# Reading an antibody interface on a putative transcriptional regulator

The target is a putative transcriptional regulator, or possibly one domain of it. Its site spans helices and adjoining loops, mixing aromatic side chains with small polar residues and lysines.

Target sequence: MNVGKSIKVALAQKGMSQVELSKRMGFTHTWVSALANKKKASTATIEALATQFDMKVSEFIGLGED

Starting antibody Fv: VH: QVQLVQSGAEVKKPGASVKVSCKAFGYTFTKYAIHWVRQAPGQGLEWVGWIEASDGNTKYAQKFQGRVTMTRDTSISTAYMELSRLRSDDTAVYYCARELLRGSTFAFDVWGQGTMVTVSS VL: DIQMTQSPSSVSASVGDRVTIACRASQDIDDFFNWYQQRPGKAPQLLIYAADDLESGVPSRFSGSGSGTDFTLTINSLQPEDFATYYCQQPPMGTSTFGGGTKLEIK

Structure prediction before any mutation:
């Protein structure tokens, strides 16, 4: 599981910037950047991210799999 | 040197408003959010909210929603926090702090010196 | 919102002592967790980030540990300059929460 990779792949697939994600989630740009560098995150964080990308949790996690 | 310099102490009456400034030096102001944290005398730290310097986007703690407004002026690298309808329990030192990436998280690496706001009749 | 509970609220100790301060988060926050030191009359200063990483210039007698919900700060050989108040912080997604603080006083 690589949450940071999942975020980067999802952003590319949706044509969405980190700035746009930050606005949608109500995060600072620094916070989104921090998440994009993490391998693990809490279940709550993963669910929130999947929701923003309109994906199932399994689909979102799968984006960061080799 | 990275530095945040705040405006001076304020004495206010209940019902008034106060506006505290926080001027940034030594870094690109628009790259990082500024957080505001207050500390009542003898008490702990309480997060008030943040402003994203680049676009002015804000988020406030629920307790302050409707009473606090954070703004910034990028031409002078300055963030502002305005608190309205002041009460005696708003008496505190108000700090600004820069958030910066540290490893896989972020932290407040630079703090202003604090601004004492005293609310008394 | 996430609540951060620090214990104890105060500690009385002597120079050279080992002191441990605890902080508990109300939910799993992984390692999104920082410690700050505040000396009397001064602004807080970052001490430890990501639960166990020392900020530049922080002496090695300070250490942090934990992940998830339970975190500790340890000072292994207390020095006179370590008498201060210590705050834990969770920098959450879009908000931030501090613990109530632990005041470390000279015995």
């Amino acid at each position: 599981m690589n949450v940071g990779k999942s975020i980067k792949v999802a952003l590319a697939q949706k044509g969405m910037s980190q700035v746009e994600l930050s606005k949608r989630m109500g995060f600072t740009h620094t916070w989104v950047s921090a998440l994009a560098n993490k391998k693990k995150a809490s279940t709550a964080t993963i669910e929130a991210l999947a929701t923003q990308f309109d994906m199932k949790v399994s689909e979102f996690i799968g984006l960061g799999e080799d | 040197q990275v530095q945040l310099v705040q405006s001076g102490a304020e004495v206010k009456k209940p019902g008034a408003s106060v506006k505290v400034s926080c001027k940034a030096f030594g870094y690109t102001f628009t790259k990082y959010a500024i957080h505001w944290v207050r500390q009542a005398p003898g008490q702990g730290l309480e997060w008030v909210g943040w402003i994203e310097a680049s676009d002015g986007n804000t988020k406030y703690a629920q307790k302050f929603q409707g009473r606090v407004t954070m703004t910034r002026d990028t031409s002078i690298s300055t963030a502002y926090m305005e608190l309205s309808r002041l009460r005696s329990d708003d008496t505190a030192v108000y700090y600004c702090a820069r958030e910066l990436l540290r490893g896989s998280t972020f932290a407040f690496d630079v703090w202003g010196q604090g601004t004492m706001v005293t609310v008394s009749s | 919102d996430i609540q951060m509970t620090q214990s104890p609220s105060s500690v009385s100790a002597s120079v050279g002592d080992r002191v441990t301060i605890a902080c508990r988060a109300s939910q799993d926050i992984d390692d999104f967790f920082n410690w700050y030191q505040q000396r009397p009359g001064k602004a807080p200063q970052l001490l430890i980030y990501a639960a166990d990483d020392l900020e530049s210039g922080v002496p090695s007698r300070f250490s942090g540990s934990g992940s998830g919900t339970d975190f500790t700060l340890t000072i292994n050989s207390l020095q006179p300059e370590d008498f201060a108040t210590y705050y834990c912080q969770q920098p959450p997604m879009g908000t931030s929460t501090f613990g109530g603080g632990t005041k470390l006083e000279i015995k």

All structures and outcomes here come from computation, so they are plausible predictions that no measurement has checked.

Antibody residues are marked HC (heavy chain) or LC (light chain) and numbered sequentially along each chain. Unmarked residues are the target's. Each mutant is built on and compared with the running best, initially the starting design.

## 1. LC D30->N

Q: LC D30, in CDR-L1, grazes K38, K40 and A41. What does removing its charge do?

A: The substitution is computed to be unfavorable and is dropped. The complex cannot be modelled reliably. The acid may help by attracting the nearby target lysines.

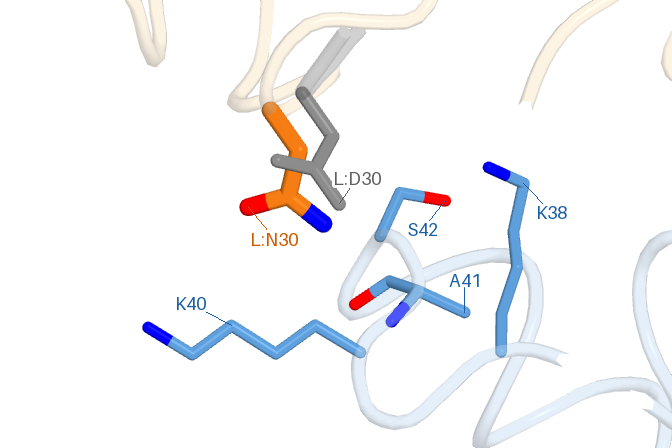
LC D30->N beside K38, K40, A41 and S42, with the old side chain gray, the new one orange and target residues blue. Throughout, dashed lines are the polar contacts of just the one model drawn; the text counts only contacts that most of the models share.

## 2. HC S104->Y and LC F32->E

Q: HC S104, in CDR-H3, hydrogen-bonds to K38, while LC F32, in CDR-L1, rests against W31, L35 and K38. How do tyrosine and glutamate fare?

A: Together they are computed to be unfavorable, and neither stays. No dependable binding geometry emerges. Added bulk or a charge beside hydrophobic residues could be responsible.

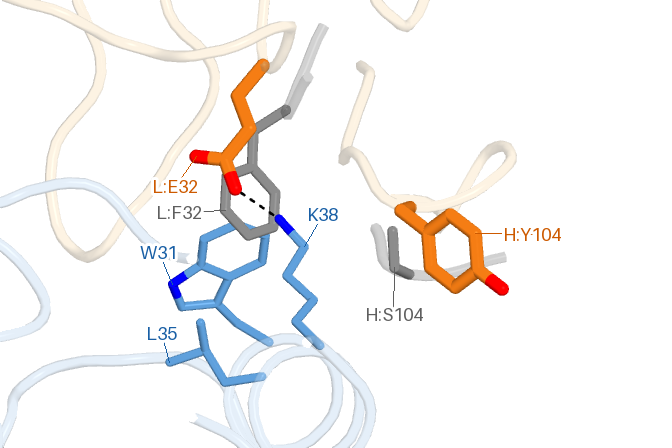
LC F32->E and HC S104->Y with W31, L35 and K38.

## 3. LC F32->S

Q: What if that same ring against W31, L35 and K38 becomes serine?

A: This is computed to be neutral, so the running best stands. Serine hydrogen-bonds to K38 and HC W50 gains contact with G26, perhaps offsetting the lost packing.

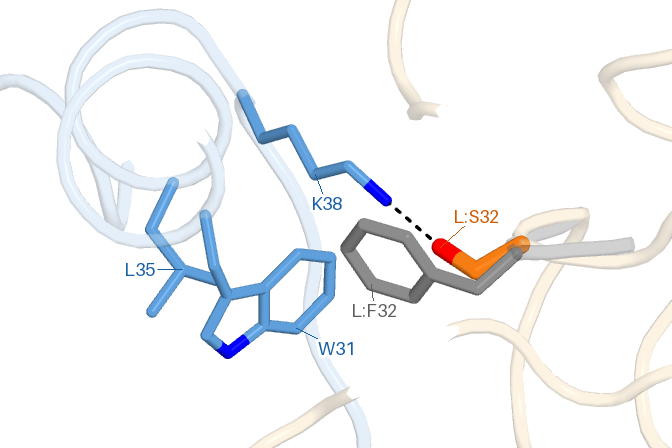
LC F32->S with W31, L35 and K38.

## 4. HC S104->E

Q: HC S104 touches and hydrogen-bonds to K38. What does an acid do here?

A: Little change is computed, and serine stays. Glutamate only skims A34, N37 and K38, forming no salt bridge, while LC D28 gains contact with S42. The serine's bond appears dispensable.

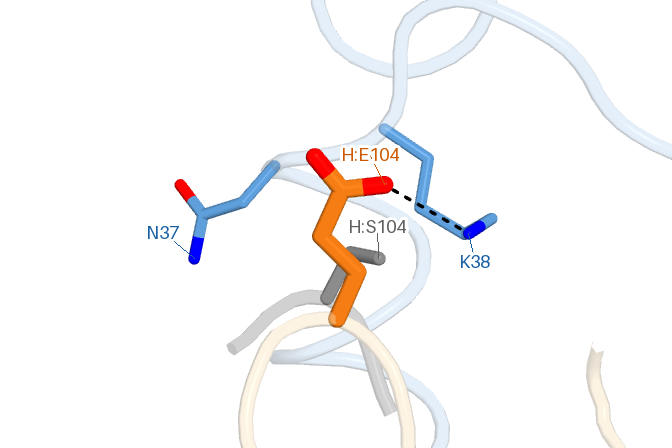
HC S104->E with N37 and K38.

## 5. LC P92->Y

Q: LC P92, in CDR-L3, has only faint contact with W31. How does tyrosine compare?

A: It is computed to be favorable and enters the running best. Tyrosine hydrogen-bonds to S42 and to the side chain and backbone of T45. Elsewhere, HC K59 bonds to the G26 backbone, the HC G103 backbone bonds to N37, and HC S104 meets N37. The larger ring, or release from proline's constraint, may seat the whole antibody better.

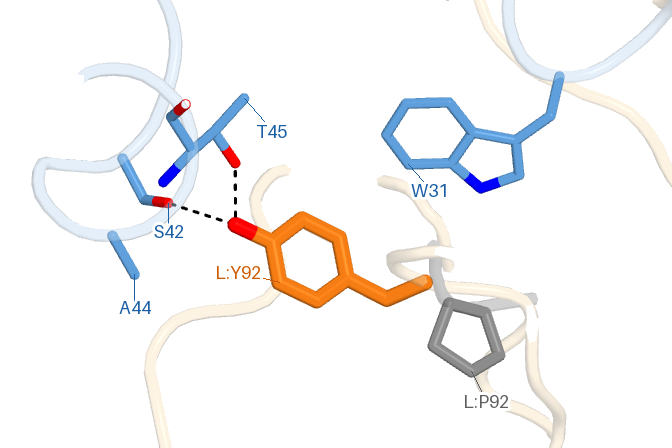
LC P92->Y with W31, S42, A44 and T45.

## 6. HC L101->H and HC T105->Y

Q: In CDR-H3, HC L101 lies against T30, S33 and A34, and HC T105 brushes A34. What happens with rings at both positions?

A: The pair is computed to be unfavorable and is set aside. Histidine keeps T30 and A34 but loses S33, and tyrosine hardly reaches A34 and K38. HC E99 loses its bond to T30, and LC F32 its contact with W31. The rings may fit this helical surface poorly.

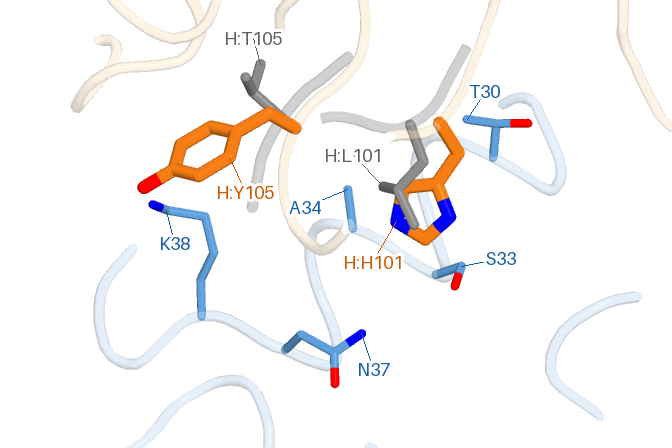
HC L101->H and HC T105->Y with T30, S33, A34 and K38.

## 7. HC D55->K and HC E99->D

Q: HC D55, in CDR-H2, forms a salt bridge with K23, and HC E99, in CDR-H3, hydrogen-bonds to T28 and T30. What if the first reverses charge and the second shortens?

A: Computed to be strongly unfavorable, this mutant is discarded. Its placement on the target is uncertain. Repulsion from K23 and insufficient reach to the threonines are both plausible causes.

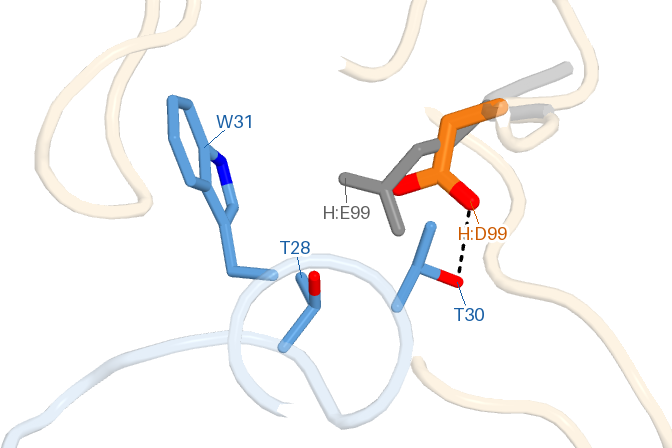
HC E99->D with T28, T30 and W31.

## 8. LC D30->T

Q: LC D30 now contacts A41 and S42 and bonds to the S42 backbone. How does threonine do?

A: Aspartate stays, as threonine is computed to be unfavorable. It touches only A41. Despite gains at K38 and W31, the antibody loses its G26 bond and contacts with T30. As with asparagine, the missing charge may matter.

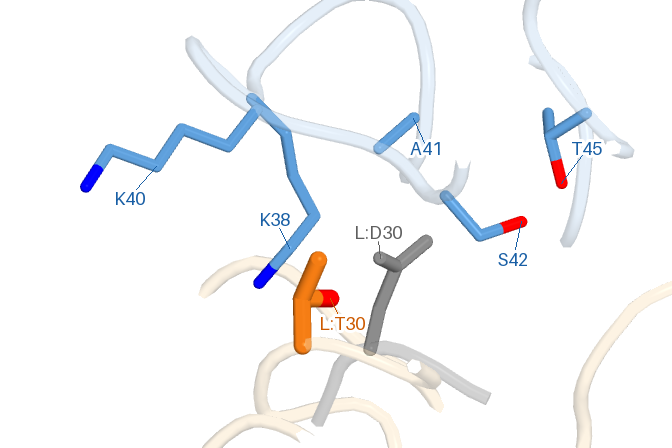
LC D30->T with K38, K40, A41 and S42.

## 9. HC K59->Q and LC D31->W

Q: HC K59, in CDR-H2, bonds to the G26 backbone, and LC D31, in CDR-L1, pairs with K38. What follows from glutamine and tryptophan?

A: The combination is computed to be highly unfavorable and is dropped. No reliable complex is predicted, so crowding by tryptophan and a weakened G26 bond remain guesses.

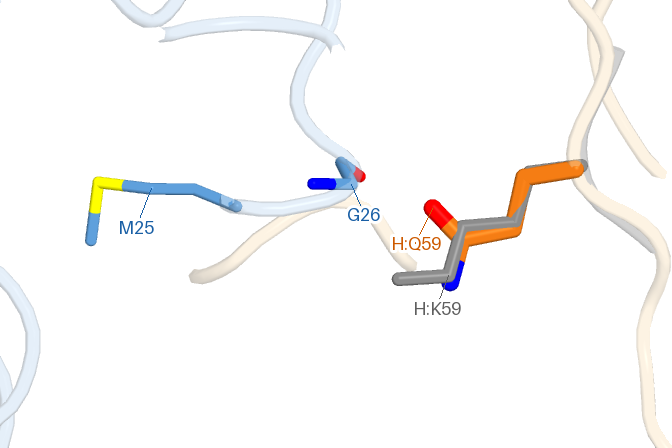
HC K59->Q with M25 and G26.

## 10. HC S104->T

Q: HC S104 now touches N37 and K38, bonding to K38 through its own backbone. Does an added methyl matter?

A: The effect is computed to be neutral, and serine remains. Threonine keeps these contacts, probably because a backbone bond tolerates a similar side chain. LC F32 also reaches A34.

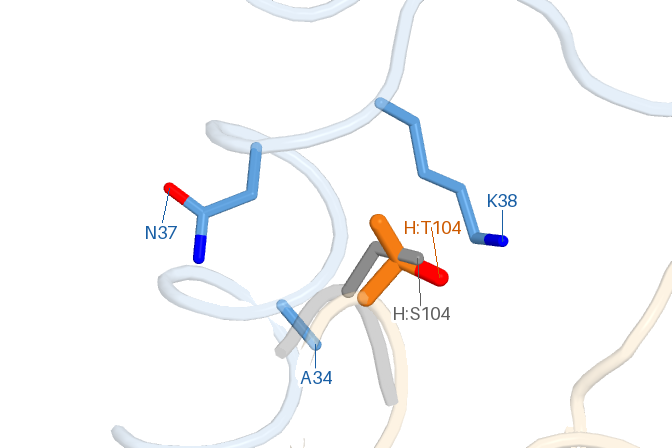
HC S104->T with A34, N37 and K38.

## 11. HC K59->D and LC Y92->F

Q: HC K59 bonds to the G26 backbone, and LC Y92 to S42 and T45. What if one becomes acidic and the other loses its hydroxyl?

A: This is computed to be strongly unfavorable, and neither is kept. The model cannot settle on an arrangement. Aspartate cannot donate a bond to a backbone carbonyl as lysine can, which may contribute.

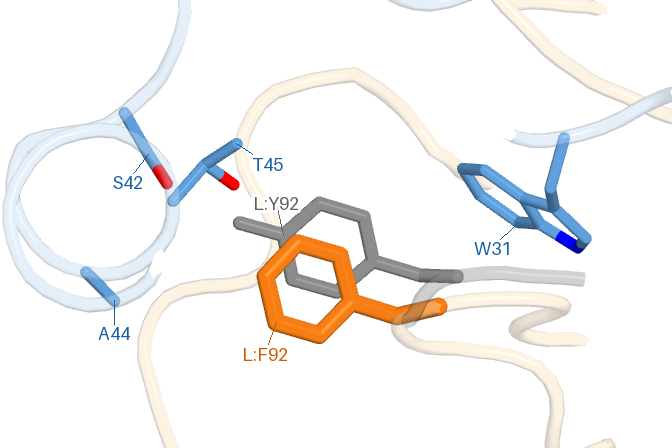
LC Y92->F with W31, S42, A44 and T45.

## 12. HC G103->M and LC Y92->F

Q: HC G103, in CDR-H3, bonds to N37 through its backbone. What if methionine here accompanies removal of the LC Y92 hydroxyl facing S42 and T45?

A: The pair is computed to be neutral, leaving the running best unchanged. Methionine keeps the backbone bond, while phenylalanine only grazes W31, S42 and T45. Unless methionine compensates, the hydroxyl seems dispensable, which points toward HC K59->D as the previous mutant's problem.

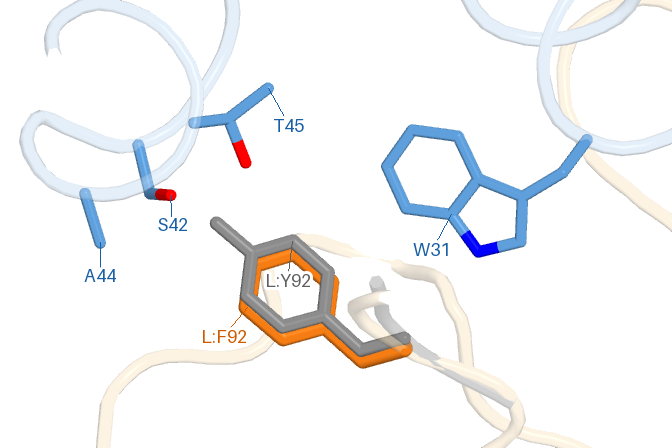
LC Y92->F with W31, S42, A44 and T45.

## 13. HC F106->T

Q: HC F106, in CDR-H3, sits against T30 and W31. What does a small, branched side chain do?

A: Threonine is computed to be strongly favorable and joins the running best. It touches the same residues, while HC E99 loses T30 and HC S104 loses its backbone bond to K38. These contacts do not explain the gain, though the ring may have been crowded.

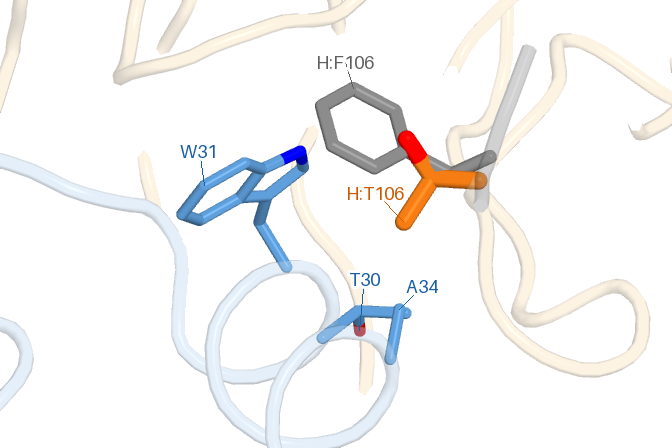
HC F106->T with T30, W31 and A34.

## 14. HC T106->N

Q: How does asparagine compare with that threonine against T30 and W31?

A: It is computed to be sharply unfavorable, so threonine stays. Asparagine touches only W31, and CDR-H3 loses contacts with N37, despite gains elsewhere at H29, T30 and K38. Small size alone seems insufficient, and threonine's branching and methyl may provide the fit.

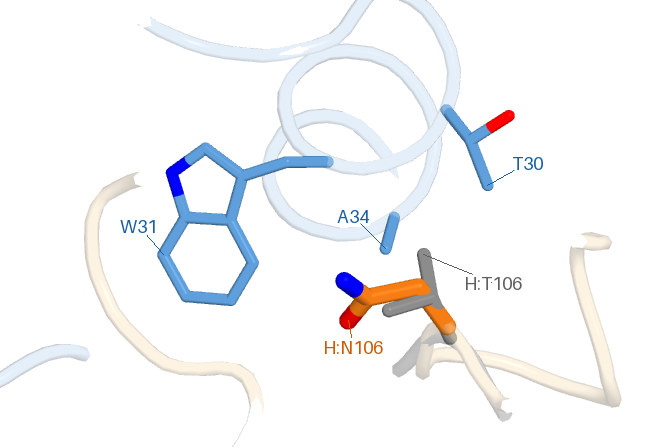
HC T106->N with T30, W31 and A34.

## 15. HC E52->Q and HC T106->D

Q: HC E52, in CDR-H2, touches H29 and bonds to its backbone, while HC T106 meets T30 and W31. What if the first loses a charge and the second gains one?

A: The result is computed to be very unfavorable and is not retained. Glutamine preserves the H29 contacts. Aspartate keeps W31 but trades T30 for a bond to T28, and CDR-H3 contacts with A34 and N37 are lost. An acid beside W31 may be costly, though neither substitution is isolated.

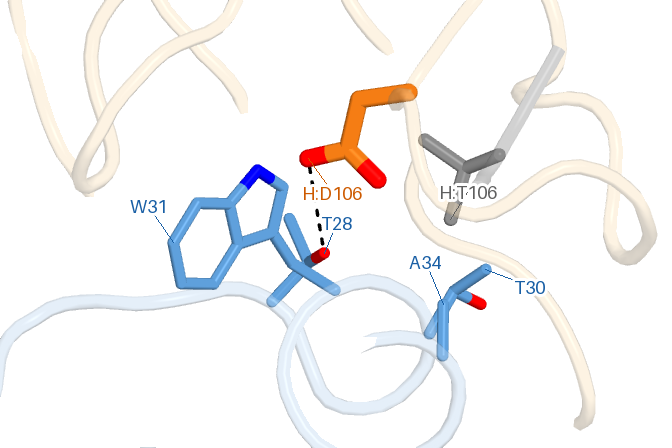
HC T106->D with T28, T30, W31 and A34.

## 16. LC D31->Q

Q: LC D31 forms a salt bridge with K38. What does an uncharged amide do?

A: It is computed to make little difference, and aspartate remains. Glutamine holds no lasting contact, and LC F32 loses L35. The bridge may contribute little, as is common for charges exposed to water.

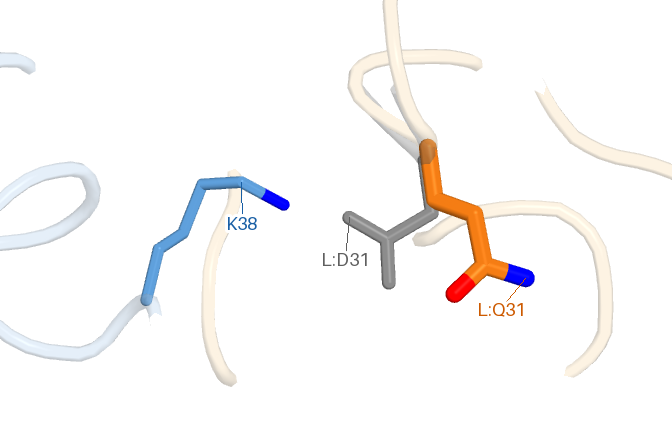
LC D31->Q with K38.

## 17. HC L100->E and LC P91->L

Q: HC L100, in CDR-H3, skims T30, and LC P91, in CDR-L3, bonds to W31 through its backbone. How do glutamate and leucine fare?

A: Together they are computed to be favorable, and both enter the running best. Their own contacts are unchanged, but HC S104 gains bonds to K38 and LC D30 to S42, while LC F32 loses L35. The benefit may come indirectly through loop shape, and cannot be assigned to either alone.

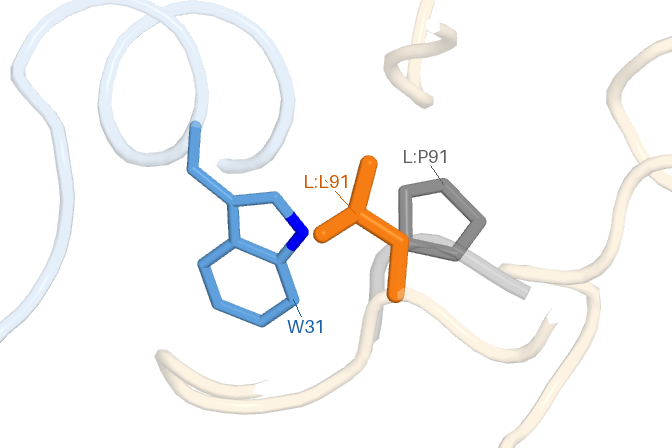
LC P91->L with W31.

## 18. LC M93->V

Q: LC M93, in CDR-L3, nestles against F27 and W31. What happens with a shorter hydrophobic side chain?

A: Valine is computed to be unfavorable, so methionine stays. Both rings remain in contact, but LC D30 loses a bond to S42. Flexible methionine may follow this aromatic surface more closely.

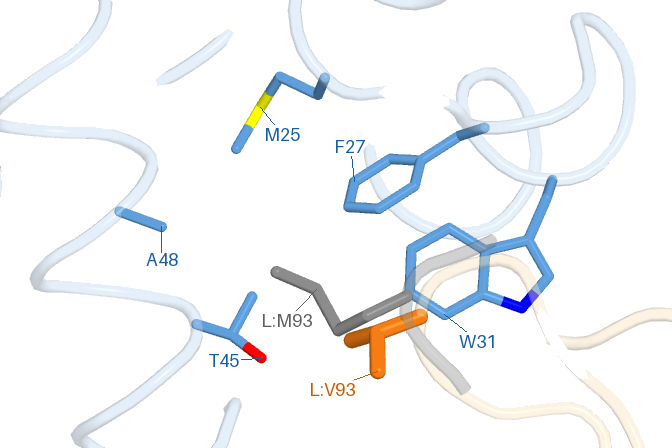
LC M93->V with M25, F27, W31, T45 and A48.

## What this target wants from a binder

The overall best, mutant 17, carries HC L100->E, HC F106->T, LC P91->L and LC P92->Y. It is computed to be far more favorable than the start, with a confidently predicted interface.

Final sequence: VH: QVQLVQSGAEVKKPGASVKVSCKAFGYTFTKYAIHWVRQAPGQGLEWVGWIEASDGNTKYAQKFQGRVTMTRDTSISTAYMELSRLRSDDTAVYYCAREELRGSTTAFDVWGQGTMVTVSS VL: DIQMTQSPSSVSASVGDRVTIACRASQDIDDFFNWYQQRPGKAPQLLIYAADDLESGVPSRFSGSGSGTDFTLTINSLQPEDFATYYCQQLYMGTSTFGGGTKLEIK

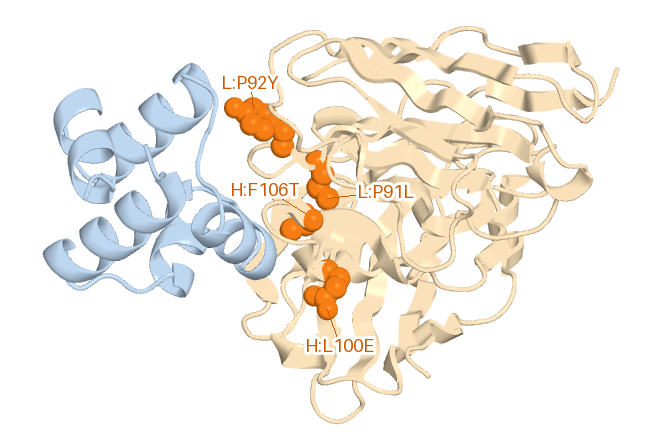
The final complex, with the target pale blue, the antibody pale orange and side chains that differ from the start as orange spheres.

Around W31, the predictions favor compact threonine at HC 106, flexible methionine at LC 93 and an aromatic ring at LC 92. They also favor aspartate at LC 30 near S42, and HC E100 together with LC L91.

The modelled interface also rests on HC W50 covering G26 to T28, HC L101 against S33 and A34, and HC K59 bonding to G26. Acids at HC 52, 55 and 99 meet H29, K23 and T28, respectively. None of these positions is varied alone, so their needs are less certain. Contacts with K38 from LC 31, LC 32 and HC 104 appear more forgiving.

The predictions disfavor asparagine at HC 106, valine at LC 93 and removing the charge at LC 30. Paired substitutions also suggest avoiding charge reversals at HC 55 and 59, and acids against W31.